The target is small ribosomal subunit protein uS15 from Ureaplasma urealyticum serovar 10.

Target sequence: MAVSKQQKHDLTVKFGGSASNTGKTEVQVAILSAEIDSLTTHMIENKKDKASKRGLYKKVAQRKKLLSYLQRVDIERYRALIKELNLRG

Starting nanobody, numbered sequentially along the chain rather than by an antibody scheme: QVQLVESGGGLVQAGGSLRLSCAASGSISSLIIMGWYRQAPGKERELVAAILISGPTTYYADSVKGRFTISRDNAKNTVYLQMNSLKPEDTAVYYCAADDGLDGEEYWGQGTQVTVSS

Backbone model:
Amino acid sequence: MAVSKQQKHDLTVKFGGSASNTGKTEVQVAILSAEIDSLTTHMIENKKDKASKRGLYKKVAQRKKLLSYLQRVDIERYRALIKELNLRG
Amino acid sequence: QVQLVESGGGLVQAGGSLRLSCAASGSISSLIIMGWYRQAPGKERELVAAILISGPTTYYADSVKGRFTISRDNAKNTVYLQMNSLKPEDTAVYYCAADDGLDGEEYWGQGTQVTVSS
Repeated sequence: MAVSKQQKHDLTVKFGGSASNTGKTEVQVAILSAEIDSLTTHMIENKKDKASKRGLYKKVAQRKKLLSYLQRVDIERYRALIKELNLRG
Repeated sequence: QVQLVESGGGLVQAGGSLRLSCAASGSISSLIIMGWYRQAPGKERELVAAILISGPTTYYADSVKGRFTISRDNAKNTVYLQMNSLKPEDTAVYYCAADDGLDGEEYWGQGTQVTVSS
């Protein structure tokens, strides 16, 4: 189950300020967060699917890397993003 | 290896409340989801609630929505299930479970009995 093109577009506008700002760290984190939520639902419904568990772990790790980067380069953007997405990590 | 230890079960009257705790220890850095399942005698084990370790995602079975709340204390690696407005049909052994993202394994606690009397 994947995040739709329309969902990615909407998240890019919301977090990037325009539909073209797909490379902004906040946009990437927001899209990953939507993908993580979708994959979590799939994994709960299909508990024997070990590949989906590994996929979820990889996306969580990727989001953590992006958040760590943002924290290093701009703590205020980092704090705003984790508050907006309710990420306490 | 991951160890899950449940506590907080017991006997309670209908309409009452209980709070279950599940403490995780061992090689827990790769856990991605923790949750609660329950199994009544003669029935299949069923999901009650689950929480994504990195947050904020939670899930509830329809039969417990509005009555049960799952939460996590990151500092103690402990997941809680607050169970309110308990009904006799909530009577079951409640199991804590965790899913590991690296090895794909499920880990289970030994279970705690919850008995709701009318």

All structures and binding effects described here, however plausible, are computed predictions and have not been measured.

The first step is G104L in the binder's CDR3, where the glycine backbone hydrogen-bonds to target K53. The variant is predicted to bind less tightly than the running best, which is still the starting design. The leucine lies against target R54, but the bond to K53 disappears, as do the binder's I32 contact with K53 and its E105 salt bridge to target K50. The added bulk probably disturbs the loop's fit against these lysines.

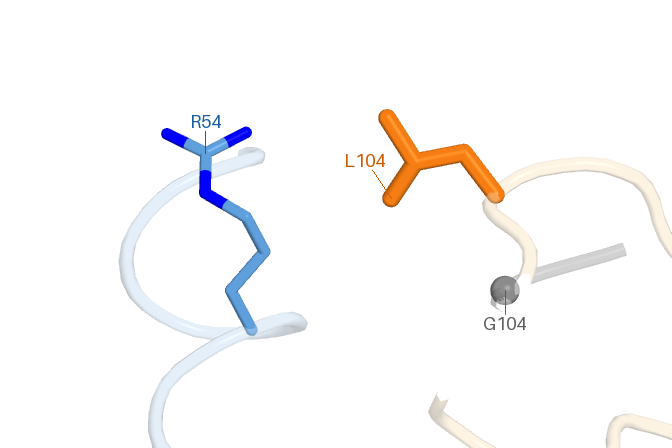
G104L beside target R54, with the old binder laid onto the new pose, the old side chain in gray, the new one in orange and target residues in blue. Each close-up shows one of several predicted models, with close polar atoms joined by dashes; a bond that most other predictions lack is treated as absent in the text.

S54N/G101L alters both CDR2 and CDR3. Binder S54 hydrogen-bonds to target R63, while G101 only grazes target K53, R54 and Y57. Predicted binding after this pair is greatly reduced. No reliable pose emerges, so there are no new contacts to interpret, and the step cannot divide the loss between the substitutions.

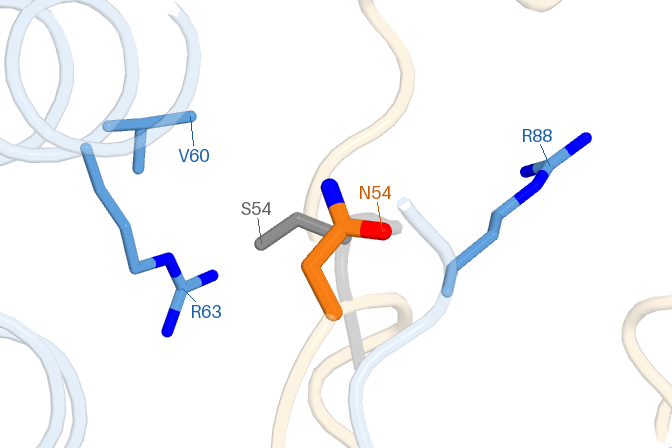
S54N with target V60, R63 and R88.

I33L changes a CDR1 residue that rests on target T40, M43, I44 and L56, a largely hydrophobic helical surface. As far as predicted binding goes, it is roughly neutral. Leucine keeps M43 and I44 but gives up T40 and L56, which suggests that those lost contacts contribute little here. The isoleucine stays.

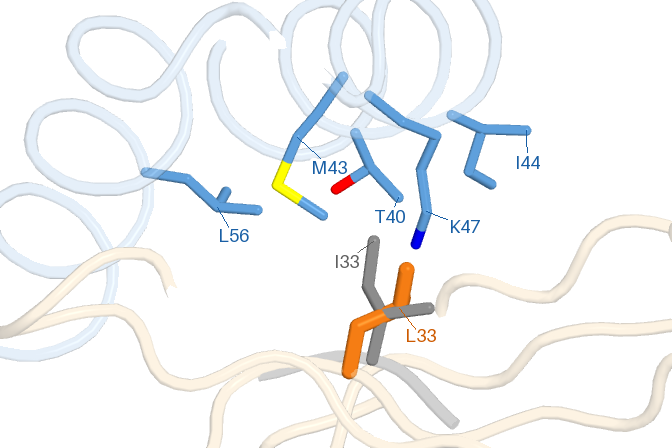
I33L with target T40, M43, I44, K47 and L56.

S30T/I33V changes the same isoleucine together with CDR1 S30, which lies against target Y57. The prediction is a gain in affinity, and the pair becomes the running best. T30 still touches Y57, V33 covers target M43 and I44, and binder G101 gains a backbone-to-backbone hydrogen bond with target R54. The binder may settle more comfortably on the helices, but neither substitution can be credited alone.

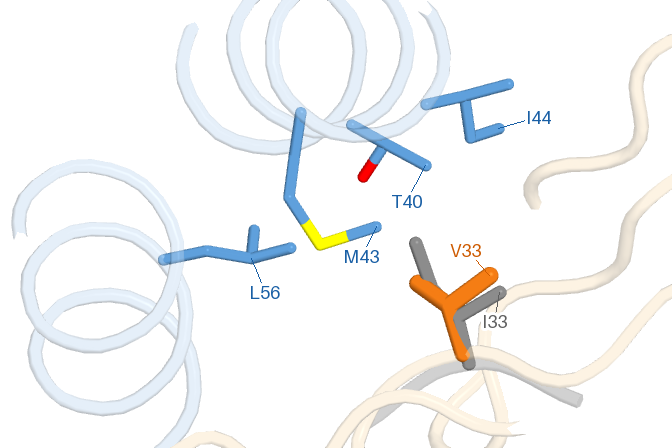
I33V with target T40, M43, I44 and L56.

S54R replaces the CDR2 serine that hydrogen-bonds to target R63. The modelled complex is about as tight as that of the running best. The arginine rests on target V60, while both the serine's bond and the binder G55 backbone bond to R63 are lost. The new nonpolar contact may offset these losses, and the serine is retained.

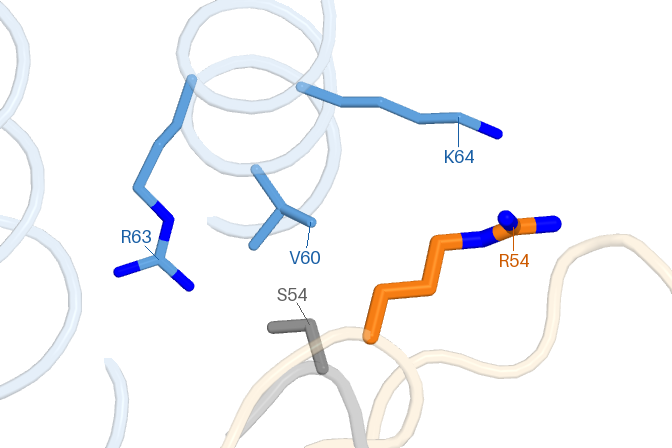
S54R with target V60, R63 and K64.

G101W places a large aromatic side chain on the CDR3 glycine whose backbone now bonds to that of target R54. Binding to the target is predicted to fall. Tryptophan contacts target K53 and Y57, but the backbone bond goes, binder T30 leaves Y57 and binder I32 leaves K53. The ring appears to compete with CDR1 for surface that was already covered.

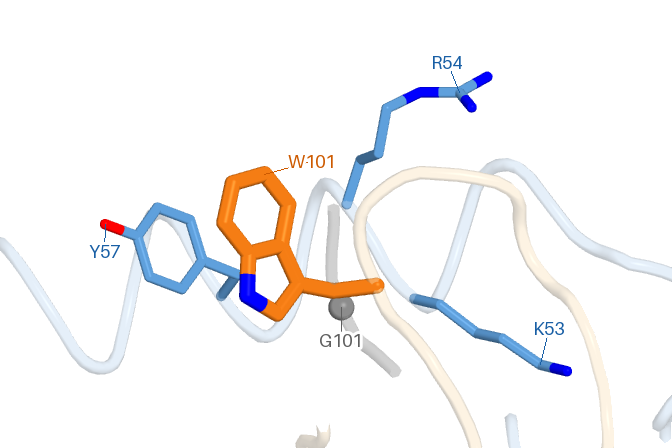
G101W with target K53, R54 and Y57.

L52Q makes a CDR2 position polar where leucine sits against target I36 and L56. For modelled binding the substitution is beneficial, and it joins the running best. Glutamine hydrogen-bonds to target D37 and T40, and the backbone bond to target R63 passes from binder G55 to S54. Binder T57 loses its contact with T40, and G101 its bond to target R54. The amide, which can both donate and accept hydrogen bonds, probably suits the carboxylate and hydroxyl on this helix well enough to outweigh those losses.

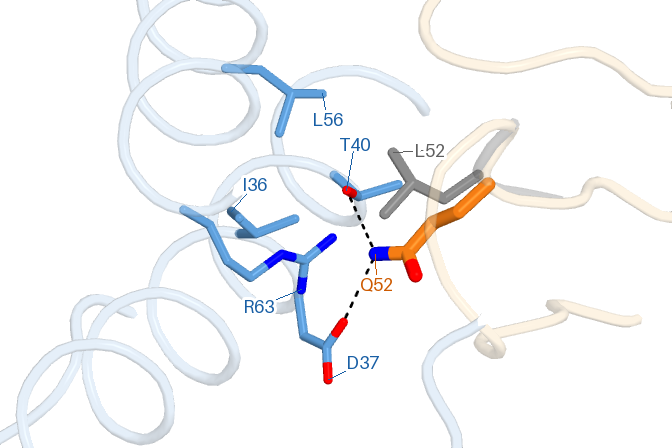
L52Q with target I36, D37, T40, L56 and R63.

G55Y/G101F puts aromatic rings on a pair of binder glycines. G55 in CDR2 lies at the fringe of target R63 and L87, and G101 lightly brushes target K53, R54 and Y57. The computed result is a large loss of affinity, with no dependable pose. Either glycine may provide clearance or a backbone shape that a ring cannot, but their effects are not separated.

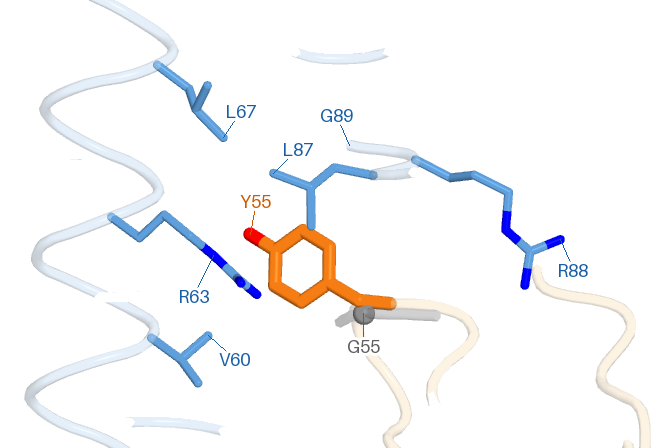
G55Y near target R63, L87 and R88, with the variant laid onto the earlier design's pose.

T57V swaps a hydroxyl for a methyl group in CDR2, where the threonine both touches and hydrogen-bonds to target D37. The resulting complex is predicted to be weaker than that of the running best. Valine contacts target D37 and T40 but cannot form the bond, and binder Y37 and E106 lose their packing against target K47. Since the side chains are similar in shape, the hydroxyl is probably what matters beside the aspartate.

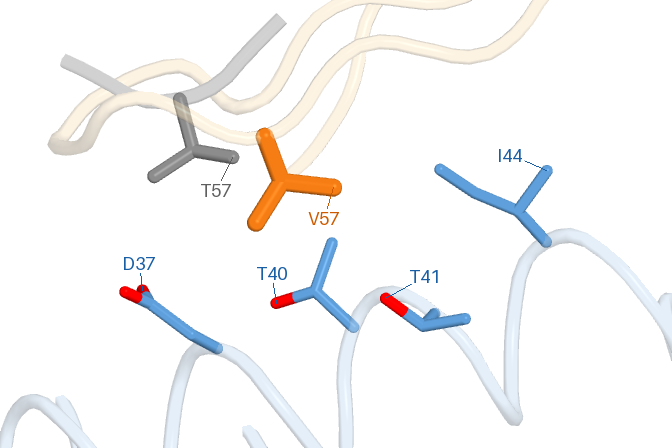
T57V with target D37, T40, T41 and I44.

T30G removes the CDR1 side chain that leans on target Y57. Predicted binding improves, and the substitution is carried forward. Glycine retains only a faint contact with Y57, and binder G104 loses its backbone bond to target K53. The contacts do not explain the gain, although glycine's backbone freedom might let the loop relax.

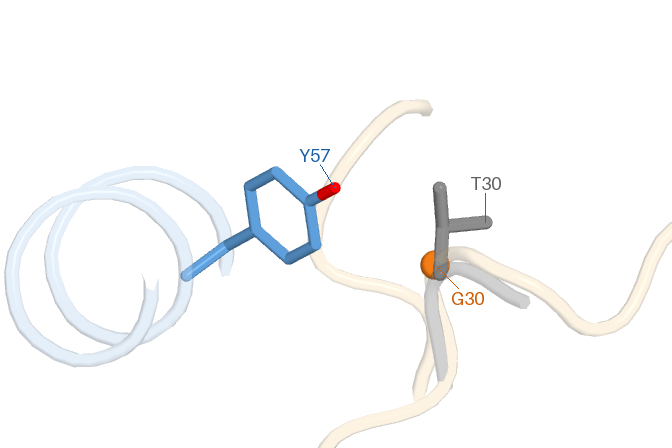
T30G with target Y57.

S54N/T57V combines changes at the CDR2 residues that hydrogen-bond to target R63, through the S54 backbone, and to target D37, through T57. In terms of expected binding, the pair is detrimental. N54 keeps the R63 bond, contacts target L87 and R88, and bonds to the R88 backbone, while V57 touches D37 and T40 without a hydrogen bond. The pose shifts, breaking binder contacts with target K47, K53 and N86. The new grip near the target's C-terminus seems not to repay these losses.

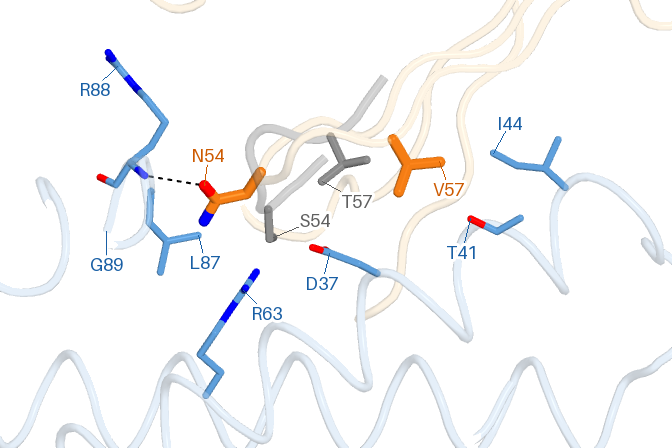
S54N/T57V with target D37, T41, R63, L87 and R88.

S54N is next made alone, at the serine whose backbone bonds to target R63. The model points to a large loss of affinity. Asparagine again reaches target L87 and R88 and the pose again moves. Binder P56 trades target N86 for D37, and binder T57 loses D37 altogether. Because arginine was tolerated here in an earlier background, size is an unlikely cause, and asparagine's attraction to the target's tail may instead pull CDR2 out of place. The contacts do not show why the loss is milder when T57V is also present.

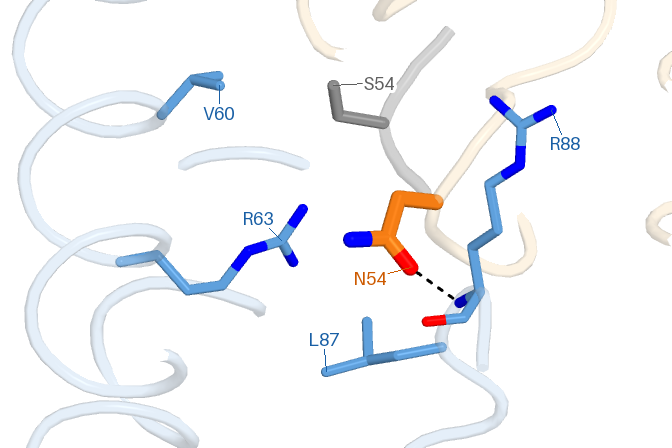
S54N with target V60, R63, L87 and R88.

P56S replaces the CDR2 proline that sits against target N86. This variant is expected to bind far less tightly than the running best. Serine hardly reaches N86, and binder Y59 loses both its hydrogen bond to the target D37 backbone and its contacts with target T40 and T41. Proline restricts the backbone, so it may hold the loop in a shape that also positions Y59.

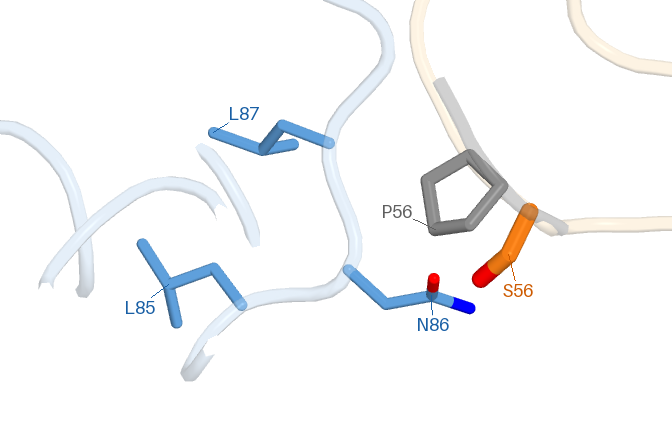
P56S with target L85, N86 and L87.

S54N/D99E couples the change beside target R63 with a longer acid in CDR3. Binder D99 contacts target M43 and K53 and forms salt bridges with K47 and K53. Computed binding drops sharply. In a shifted pose, E99 keeps the K53 bridge and hydrogen-bonds to target Y57 but loses K47. N54 engages target L87 and R88 without the R63 bond, and binder Q52 no longer bonds to target T40. S54N alone gives a large predicted loss, so the cost of D99E is uncertain.

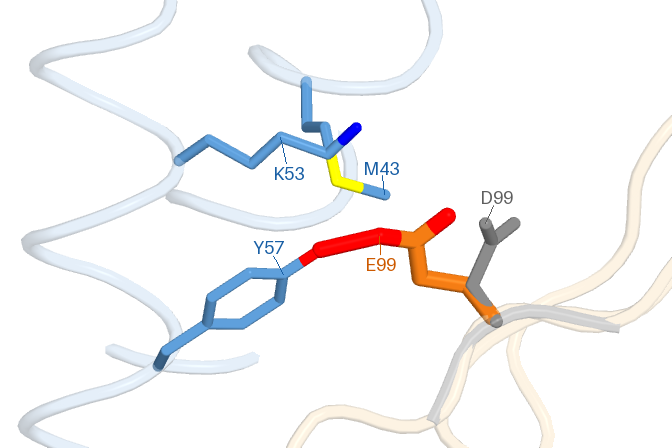
D99E with target M43, K53 and Y57, with the old binder laid onto the new pose.

G101L is now made singly, at the glycine that skims target K53, R54 and Y57. For predicted binding it is strongly detrimental. Leucine contacts target K53, L56 and Y57, but the pose moves and binder I32 loses K53, as it did with tryptophan. Both results suggest that a bulky side chain here intrudes on space that CDR1 uses.

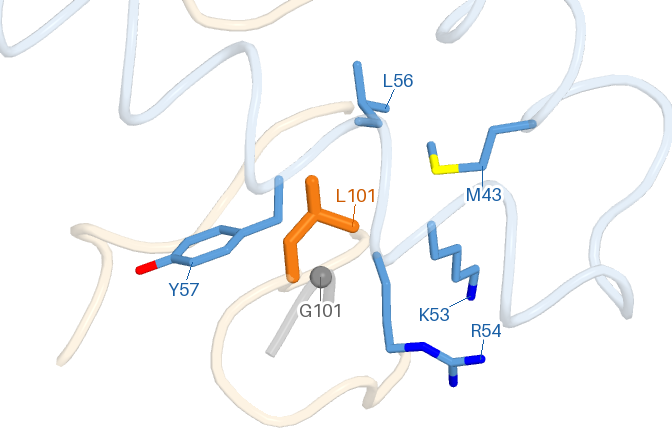
G101L with target M43, K53, R54, L56 and Y57.

G55W/P56V changes adjacent CDR2 residues, the glycine at the edge of target R63 and L87 and the proline on target N86. A large loss of affinity is predicted, and the variant finds no convincing pose. This agrees with the earlier results for G55Y/G101F and P56S and may reflect a loop shape that depends on glycine and proline, though neither substitution is isolated.

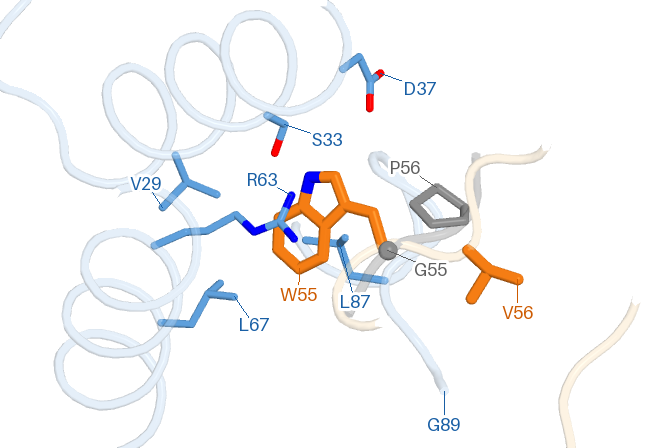
G55W/P56V near target D37, R63 and L87, with the variant laid onto the earlier design's pose.

S54N/G104L alters the serine bonded to target R63 and the CDR3 glycine that now only brushes target K50, K53 and R54. The modelled complex is much weaker than that of the running best. N54 again bonds to the target R88 backbone, while L104 contacts K53 and R54 and bonds to K50 through its own backbone. However, binder I32 loses K53, binder Y37 loses target K47, and Q52 loses its bond to target T40. Each substitution was unfavorable alone, and the added contacts again seem to displace more useful ones.

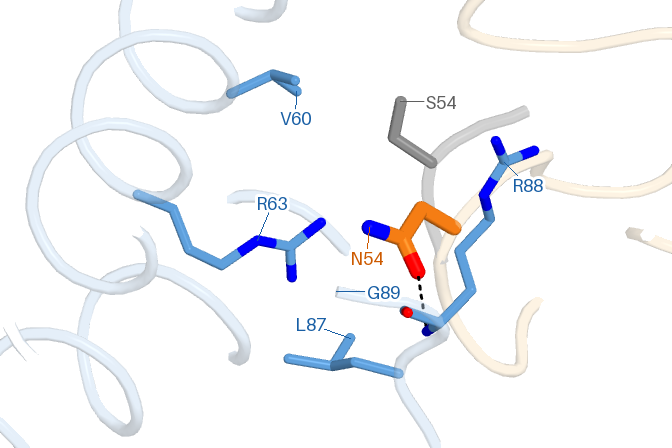
S54N with target V60, R63, L87 and R88.

I32M replaces a branched CDR1 residue nestled among target M43, K53, L56 and Y57. Binding is predicted to be much reduced. Methionine keeps L56 and Y57 but exchanges M43 and K53 for target V60. The pose shifts, and CDR2 loses hydrogen bonds to target R63 and the D37 backbone. Isoleucine's compact shape probably seats the binder in a way that a longer, more flexible side chain does not.

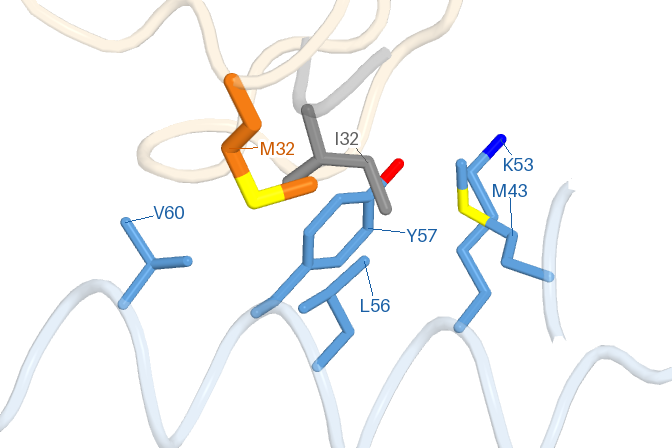
I32M with target M43, K53, L56, Y57 and V60.

Q52M substitutes a nonpolar side chain of similar length for the CDR2 glutamine that hydrogen-bonds to target D37 and T40. The prediction is a large loss of affinity, and no pose can be assigned with confidence. Both methionine and the original leucine fare worse than glutamine, which supports the inference that this site rewards hydrogen bonding.

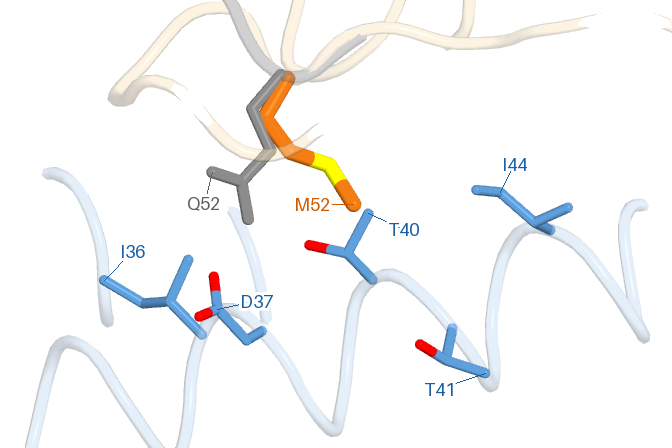
Q52M near target D37, T40 and I44, with the variant laid onto the earlier design's pose.

The best design overall is the one reached with T30G, and it differs from the start by S30G/I33V/L52Q. It is predicted to bind far better than the starting nanobody, and its interface is modelled with confidence.

Final sequence: QVQLVESGGGLVQAGGSLRLSCAASGSISGLIVMGWYRQAPGKERELVAAIQISGPTTYYADSVKGRFTISRDNAKNTVYLQMNSLKPEDTAVYYCAADDGLDGEEYWGQGTQVTVSS

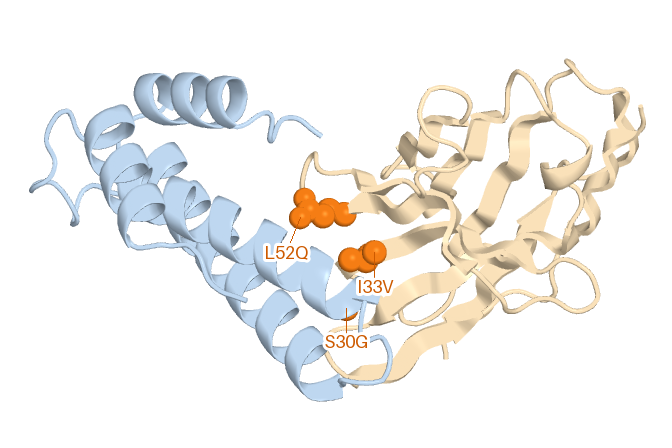
The whole final complex, with the target in pale blue, the binder in pale orange and the side chains that differ from the start as orange spheres.

On this target, the predictions favor hydrogen-bonding side chains around target D37 and T40, supplied by binder Q52 and T57, with Y59 bonding to the D37 backbone and covering target T40, T41 and I44. The neighboring surface of target M43, I44, L56 and Y57 suits compact hydrophobic residues. Isoleucine is preferred to methionine at binder position 32, position 33 accepts valine, isoleucine or leucine, and binder A50 and L102 complete the cover. Target K47, K50 and K53 pair with the binder's acidic D99, E105 and E106, while framework Y37 and W108 lie against K47, although none of these binder residues was varied alone.

The predictions also favor glycine at binder positions 30, 101 and 104, and the retention of S54, G55 and P56 in CDR2, where the evidence for G55 comes only from paired substitutions. They disfavor bulk at binder 101 or 104, asparagine at 54, loss of the proline at 56, methionine at 32 and nonpolar residues at 52 or 57. In these models, an added contact tends not to help when it moves the binder off its existing ones.